A loop tryptophan, flanked by leucine and proline and bracketed by two arginines, marks the binding site on this DUF488 domain-containing protein.

Target sequence: MNIKLKRTYDAPEANDGYRVLVDRLWPRGIKKENLHADEWAKTIAPTTECRKTFNHDPERFDSFVSTYTAELNSNPDAETFVEQLKKLDLTTVTLLFSDKDTKYNNAVVLKKWLESKLK

Starting 66-residue minibinder: QPPPTEEELQELESNIDDFLEWLVEEEGFSPRQTRRMRREYERDIRRFYMEYRRLYDAFVRFYFGQ

Folding the sequences together gives this model.
Amino acid sequence: MNIKLKRTYDAPEANDGYRVLVDRLWPRGIKKENLHADEWAKTIAPTTECRKTFNHDPERFDSFVSTYTAELNSNPDAETFVEQLKKLDLTTVTLLFSDKDTKYNNAVVLKKWLESKLK
Amino acid sequence: QPPPTEEELQELESNIDDFLEWLVEEEGFSPRQTRRMRREYERDIRRFYMEYRRLYDAFVRFYFGQ
């Protein structure tokens, strides 16, 4: 399974496969019909507490990785999401995120976690 | 203030539960206050958005950053 990352503001492409919004909030300025998400995995996004600790600071990203990974490991909805992806027998999954920092964001952490679970 | 666009109202509708929760958890609102706000939201979403726009924008900035 190939896992891609794409900002909610970037154009959909035919090779995106199964498109999943992985933020807790709906992206600002995007109509529902324009996002083209197949699923909103809202309940596996970082908690408010986790994001508060990160506070959008790249220097705190290592701490955020540890905290969010721990949330994913203990979240039954994250386990269910992995099993759903396996059942769908998908070639490509694209994780949609709104953060303008393409290196230090929640989708990067989730991708790594999924890769560990899908092997 | 300009009236909200349909796009802004759809966004609010998608995020209303998280917004009201954030008010209690981070901004010192009581559950009673947010239950009142939810009734205002349900009664008239456009009026609700106009009244709470600044607070809602602060919530969105808190969550996504700049």
């Amino acid at each position: 399974m190939n896992i891609k990352l794409k900002r909610t503001y970037d154009a959909p492409e035919a090779n995106d496969g199964y498109r999943v919004l992985v933020d807790r909030l709906w992206p600002r300025g995007i109509k529902k019909e324009n996002l083209h998400a197949d699923e909103w995995a809202k309940t596996i996004a970082p908690t408010t507490e986790c994001r508060k600790t990160f506070n959008h600071d790249p220097e705190r990203f290592d701490s955020f990785v540890s905290t969010y990974t721990a949330e994913l490991n203990s979240n039954p909805d994250a386990e269910t999401f992995v099993e759903q992806l396996k059942k769908l027998d998908l070639t490509t999954v694209t994780l949609l995120f709104s953060d303008k920092d393409t290196k230090y964001n929640n989708a990067v952490v989730l991708k790594k976690w999924l890769e560990s679970k899908l092997k | 203030q300009p009236p909200p666009t349909e796009e802004e109202l759809q966004e609010l509708e998608s995020n209303i539960d998280d917004f009201l929760e954030w008010l209690v958890e981070e901004e010192g609102f009581s559950p009673r206050q947010t239950r009142r706000m939810r009734r205002e939201y349900e009664r008239d979403i456009r009026r609700f958005y106009m009244e709470y726009r600044r607070l809602y924008d602060a919530f969105v900035r808190f969550y996504f950053g700049q």

The binder meets the site with helix 1, helix 3 and a short tail. All structures and effects here come from comparing computed models, not from measurement. Mutated positions are always the binder's, and the residues they contact are the target's.

## Variant 1

What follows from D to W at position 57, Y to H at 63, G to S at 65 and Q to D at 66? D57 forms a salt bridge with R28, Y63 lies against R24, L25 and R51, and the tail backbone hydrogen-bonds to H56 and K100.

The variant ranks worse than the start. It cannot be placed reliably, so contacts cannot identify the cause.

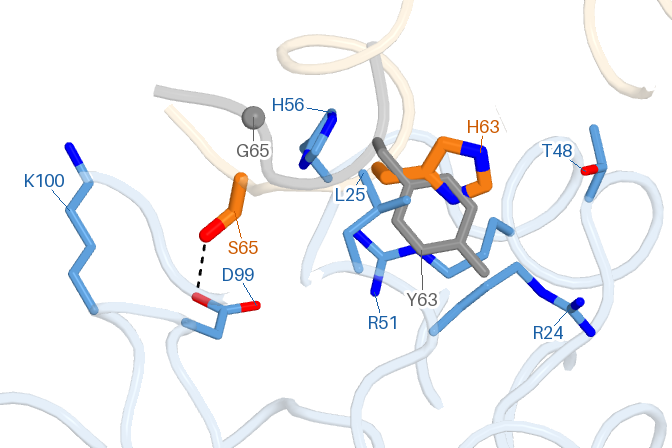
Y to H at 63 and G to S at 65 near target R24, R51 and H56, with old side chains gray, new ones orange and target residues blue. Throughout, dashed lines are the polar contacts of just the one model drawn; some don't hold up in repeat predictions, and the text doesn't count them.

## Variant 2

What about D to A at position 18, Y to L at 56, F to L at 62 and G to N at 65? D18 pairs with R24 and K42, Y56 grazes R28, F62 rests on T48 and K52, and G65 hydrogen-bonds to H56.

Predicted binding is greatly reduced, and the pose is uncertain. Removing an acid from between two basic residues may contribute.

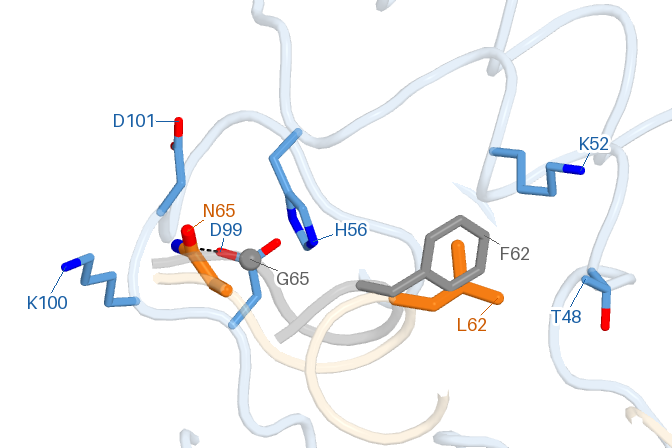
F to L at 62 and G to N at 65 near target T48, K52 and H56.

## Variant 3

Does E to R at position 25 matter? This helix 1 glutamate only brushes T48.

The mutation is predicted to be harmless, but the start remains the running best. Arginine finds no lasting partner, suggesting little depends on this charge here.

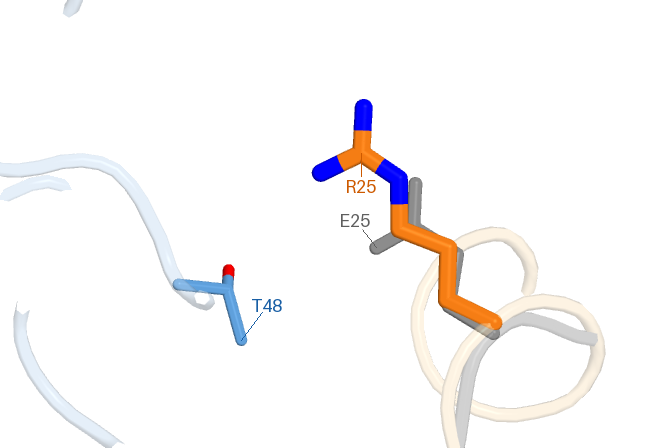
E to R at 25 beside target T48.

## Variant 4

What does F to L at position 64 do? At the end of helix 3, F64 sits against L25 and S98.

Predicted binding is greatly improved, making this the running best. Leucine keeps both contacts and adds D23. Elsewhere, binder F62 reaches R51 and binder Y49 hydrogen-bonds to R28, though binder Y63 loses its backbone bond to H56. Leucine probably fits this spot better than a broad, rigid ring.

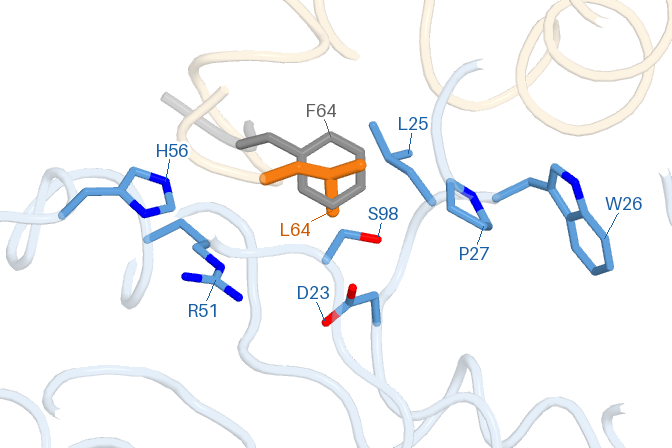
F to L at 64 among target D23, L25 and S98.

## Variant 5

How do Q to F at position 10, E to F at 11, Y to F at 49 and L to A at 64 fare? Q10 hydrogen-bonds to the K32 backbone, E11 and Y49 engage R28, and L64 touches D23, L25 and S98.

They rank far worse, with no dependable pose. Phenylalanine cannot replace those polar bonds, and alanine may leave a cavity.

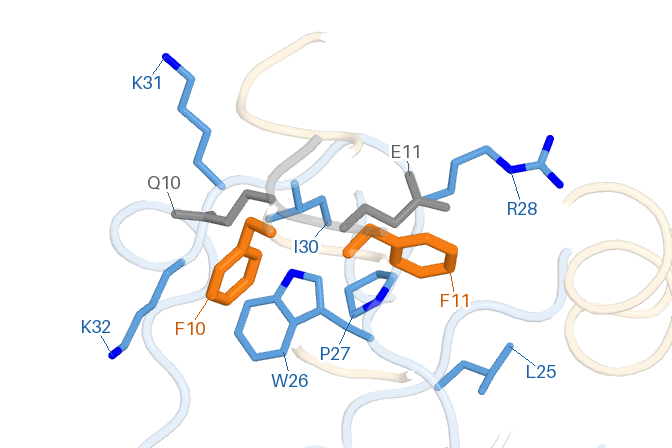
Q to F at 10 and E to F at 11 near target R28 and K32.

## Variant 6

Does P to R at position 31 make a difference? This helix 2 proline has no consistent target contact.

It is expected to hurt badly, and the binder's placement becomes uncertain. Contacts do not explain this; proline may help shape the binder's fold.

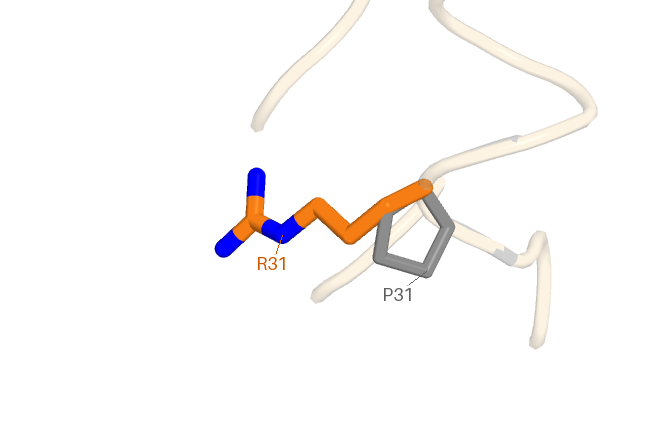
P to R at 31, overlaid on the earlier pose, with no target residue near enough to draw.

## Variant 7

What comes of Y to F at position 63? Besides packing, the tyrosine hydrogen-bonds to R24 and T48.

Predicted binding is essentially unchanged, and the running best stands. Phenylalanine still lies against R24, L25, T48 and R51, while binder E25 picks up a bond to T48. The hydroxyl appears dispensable.

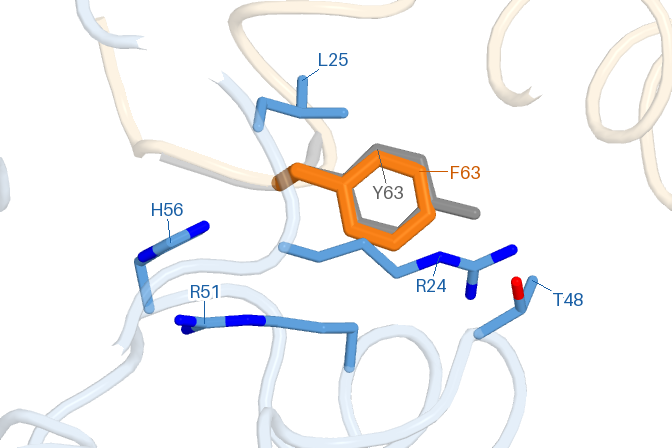
Y to F at 63 among target R24, L25, T48 and R51.

## Variant 8

What happens with E to K at position 7, D to N at 18, E to Q at 25 and L to K at 64? E7 touches G29 and K31, D18 pairs with R24 and K42, E25 grazes T48, and L64 meets D23, L25 and S98.

The variant heavily underperforms in silico and has no clear pose. Trading away three acids and adding two lysines plausibly clashes with this basic surface.

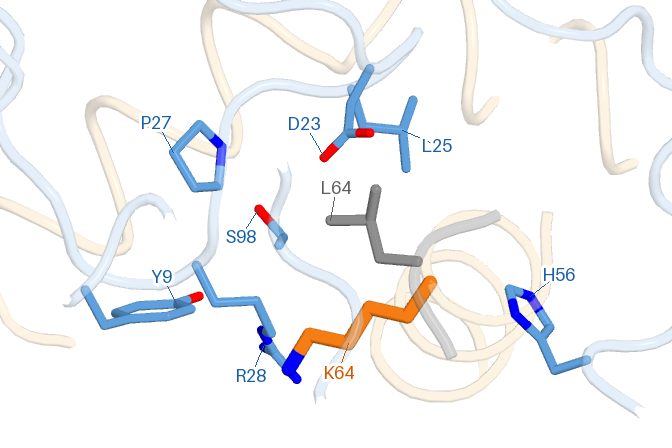
L to K at 64, overlaid on the earlier pose, near target D23, L25 and S98.

## Variant 9

What about S to F at position 14, F to M at 59, R to H at 61 and Y to F at 63? S14 touches W26 and W40, F59 touches L25, the R61 backbone bonds to H56, and Y63 lies among R24, L25, T48 and R51.

This ranks better and becomes the running best. F14 contacts both tryptophans plus K32, M59 and F63 preserve the packing, and H61 only skims H56. Binder E25 now engages R24 and T48, while binder Y49 releases R28. An aromatic ring beside the tryptophans may help, but no variant isolates it.

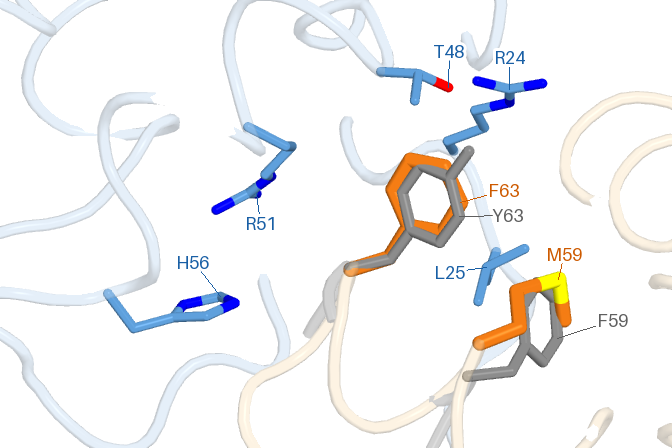
Y to F at 63 and F to M at 59 near target R24, L25 and R51.

## Variant 10

How do D to E at position 18, E to N at 26, Y to F at 56 and H to F at 61 compare? D18 pairs with R24 and K42, and E26 with K52; Y56 brushes R28, and H61 brushes H56.

Together they are predicted to be very harmful. E18 retains both salt bridges, but N26 trades its bridge for a hydrogen bond, and binder F63 loses its backbone bond to R51. Weaker charge pairing, or strain from the longer acid, could be responsible.

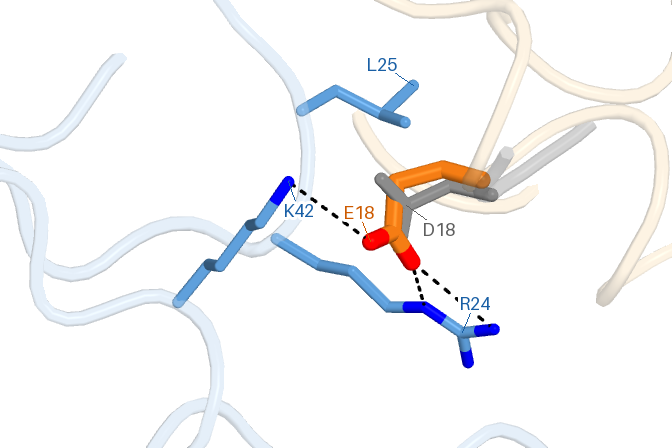
D to E at 18 beside target R24, L25 and K42.

## Variant 11

What results from E to R at position 7, E to K at 26, D to N at 57 and L to A at 64? E7 touches G29 and K31, E26 pairs with K52, D57 pairs with R28, and L64 meets D23, L25 and S98.

Predicted binding is sharply reduced. Both salt bridges go, the new arginine sits near positively charged K31, and A64 merely grazes H56. Charge mismatch and lost packing probably combine.

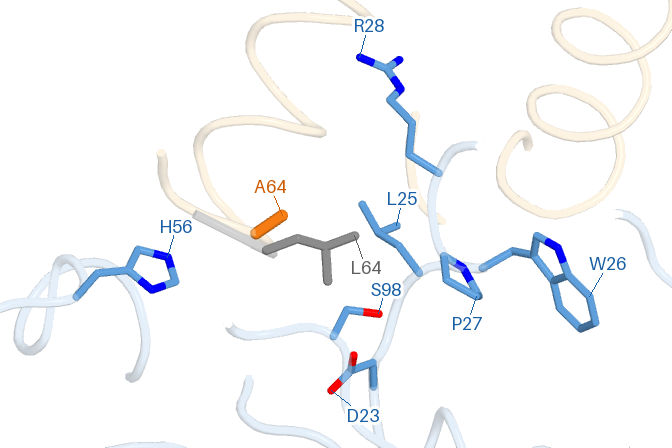
L to A at 64 near target D23, L25, H56 and S98.

## Variant 12

What of F to I at position 14, D to E at 57, F to E at 62 and Q to L at 66? F14 touches W26, K32 and W40, D57 pairs with R28, F62 covers T48, R51 and K52, and Q66 hydrogen-bonds to Y9 and the S98 backbone.

The set ranks far worse. E57 keeps its bridge, but I14 loses K32, E62 loses the ring's packing, and L66 has no stable partner. Position 62 seems to need bulk more than charge, though the other losses may matter too.

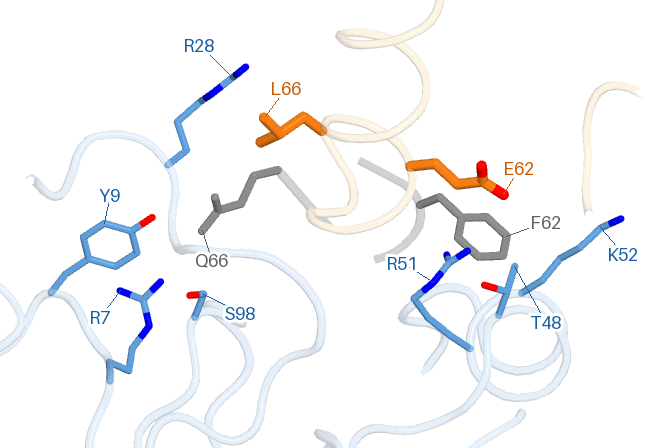
F to E at 62 and Q to L at 66 near target Y9, T48, R51, K52 and S98.

## Variant 13

Where do E to F at position 25, E to K at 26, F to L at 62 and F to W at 63 lead? E25 and E26 pair with R24 and K52 respectively, and both rings touch T48 and R51.

The variant underperforms in silico. Both bridges vanish, and L62 keeps only a backbone bond to H56. W63 retains its position's contacts, but binder L64 leaves D23 and L25, perhaps crowded by its larger neighbor.

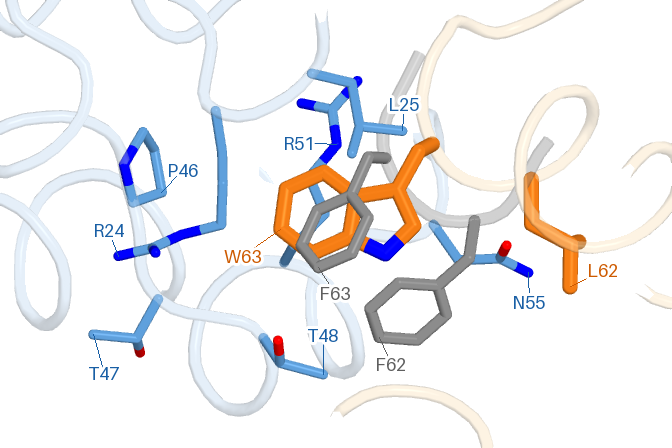
F to W at 63 and F to L at 62 near target R24, L25, T48 and R51.

## Variant 14

What happens with V to Y at position 60, F to S at 63, L to I at 64 and Q to F at 66? V60 touches R28, F63 and L64 flank L25, and Q66 bonds to Y9 and S98.

These are expected to hurt greatly. The pose shifts: Y60 adds L25 and W26, and F66 settles against target P46, R51, F54, F64 and N106. S63 and I64 lose the earlier packing, which the new contacts apparently cannot replace.

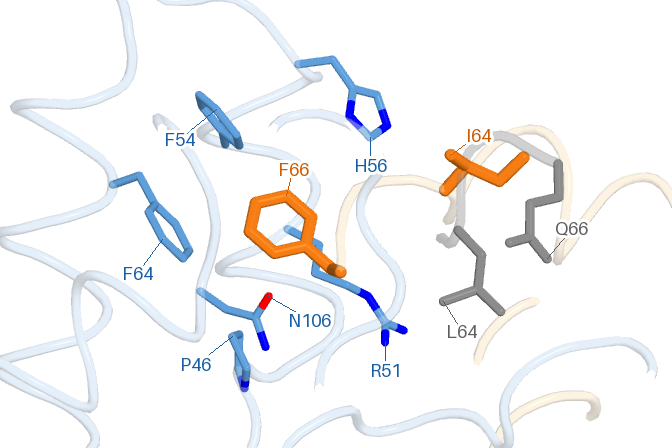
Q to F at 66 and L to I at 64 near target R51, F54 and H56, with the old binder overlaid on the new pose.

## Variant 15

How about F to R at position 14, E to D at 25, H to A at 61 and F to M at 63? F14 touches the tryptophans and K32, E25 engages R24 and T48, H61 skims H56, and F63 meets R24, L25, T48 and R51.

Predicted binding is much reduced. R14 loses K32, D25 loses the salt bridge, and M63 loses T48. Thinner coverage of T48 and added positive charge are plausible causes.

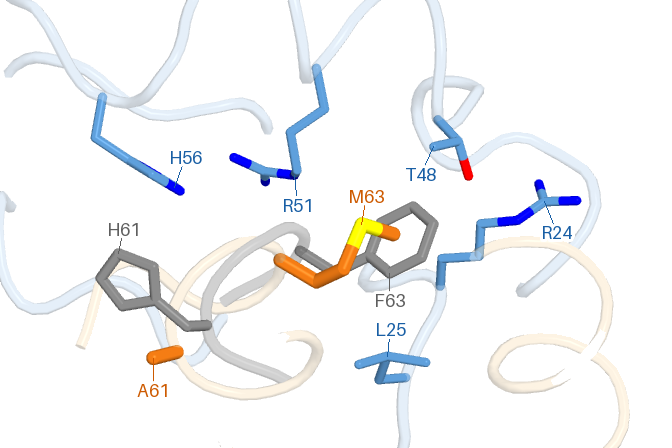
F to M at 63 and H to A at 61 near target T48, R51 and H56.

## Variant 16

What does P to R at position 31 do in the present running best? The proline still lacks a regular target partner.

It again ranks far worse, without a trustworthy pose. The repeat supports an indirect role for proline.

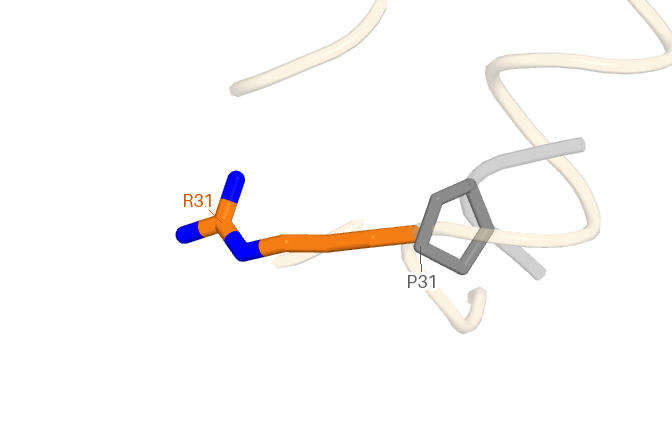
P to R at 31, superimposed on the earlier pose, with no target residue close enough to show.

## Variant 17

Does E to D at position 21 matter? E21 forms a salt bridge with R24.

Predicted binding is about the same, and the mutation is not kept. The shorter acid scarcely reaches R24, but binder D18 and E25 probably suffice to pair with it.

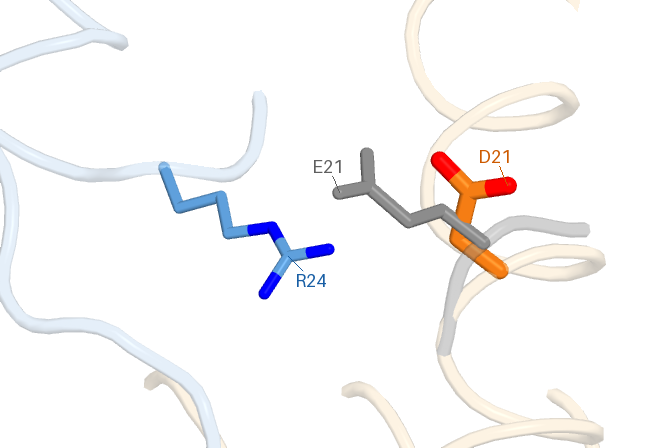
E to D at 21 beside target R24.

## What the predictions favor

Variant 9 is the overall best and ranks far better than the start. It carries S to F at position 14, F to M at 59, R to H at 61, Y to F at 63 and F to L at 64.

Final sequence: QPPPTEEELQELEFNIDDFLEWLVEEEGFSPRQTRRMRREYERDIRRFYMEYRRLYDAMVHFFLGQ

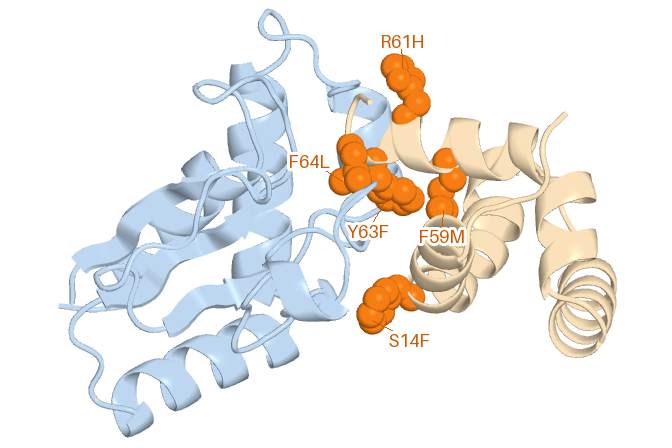
The final complex, with the target pale blue, the binder pale orange and side chains that differ from the start as orange spheres.

The predictions favor a fitted hydrophobic end to helix 3. Leucine at 64, against target D23, L25 and S98, has the clearest support. Beside it, phenylalanine at 62 and phenylalanine or tyrosine at 63 cover target T48 and R51. Evidence from combined mutations also points to phenylalanine at 14 by the target's tryptophans, and to a hydrogen-bonding glutamine at 66.

Around this packing, the favored designs offer acids to the target's basic residues: positions 11 and 57 to R28, 18 to R24 and K42, and 26 to K52. Positions 21 and 25 each tolerate a single mutation. The predictions argue against replacing proline 31 with arginine and, less directly, against lysine or arginine at 7 and 26, removing the rings at 62 and 63, or putting alanine, lysine or isoleucine at 64.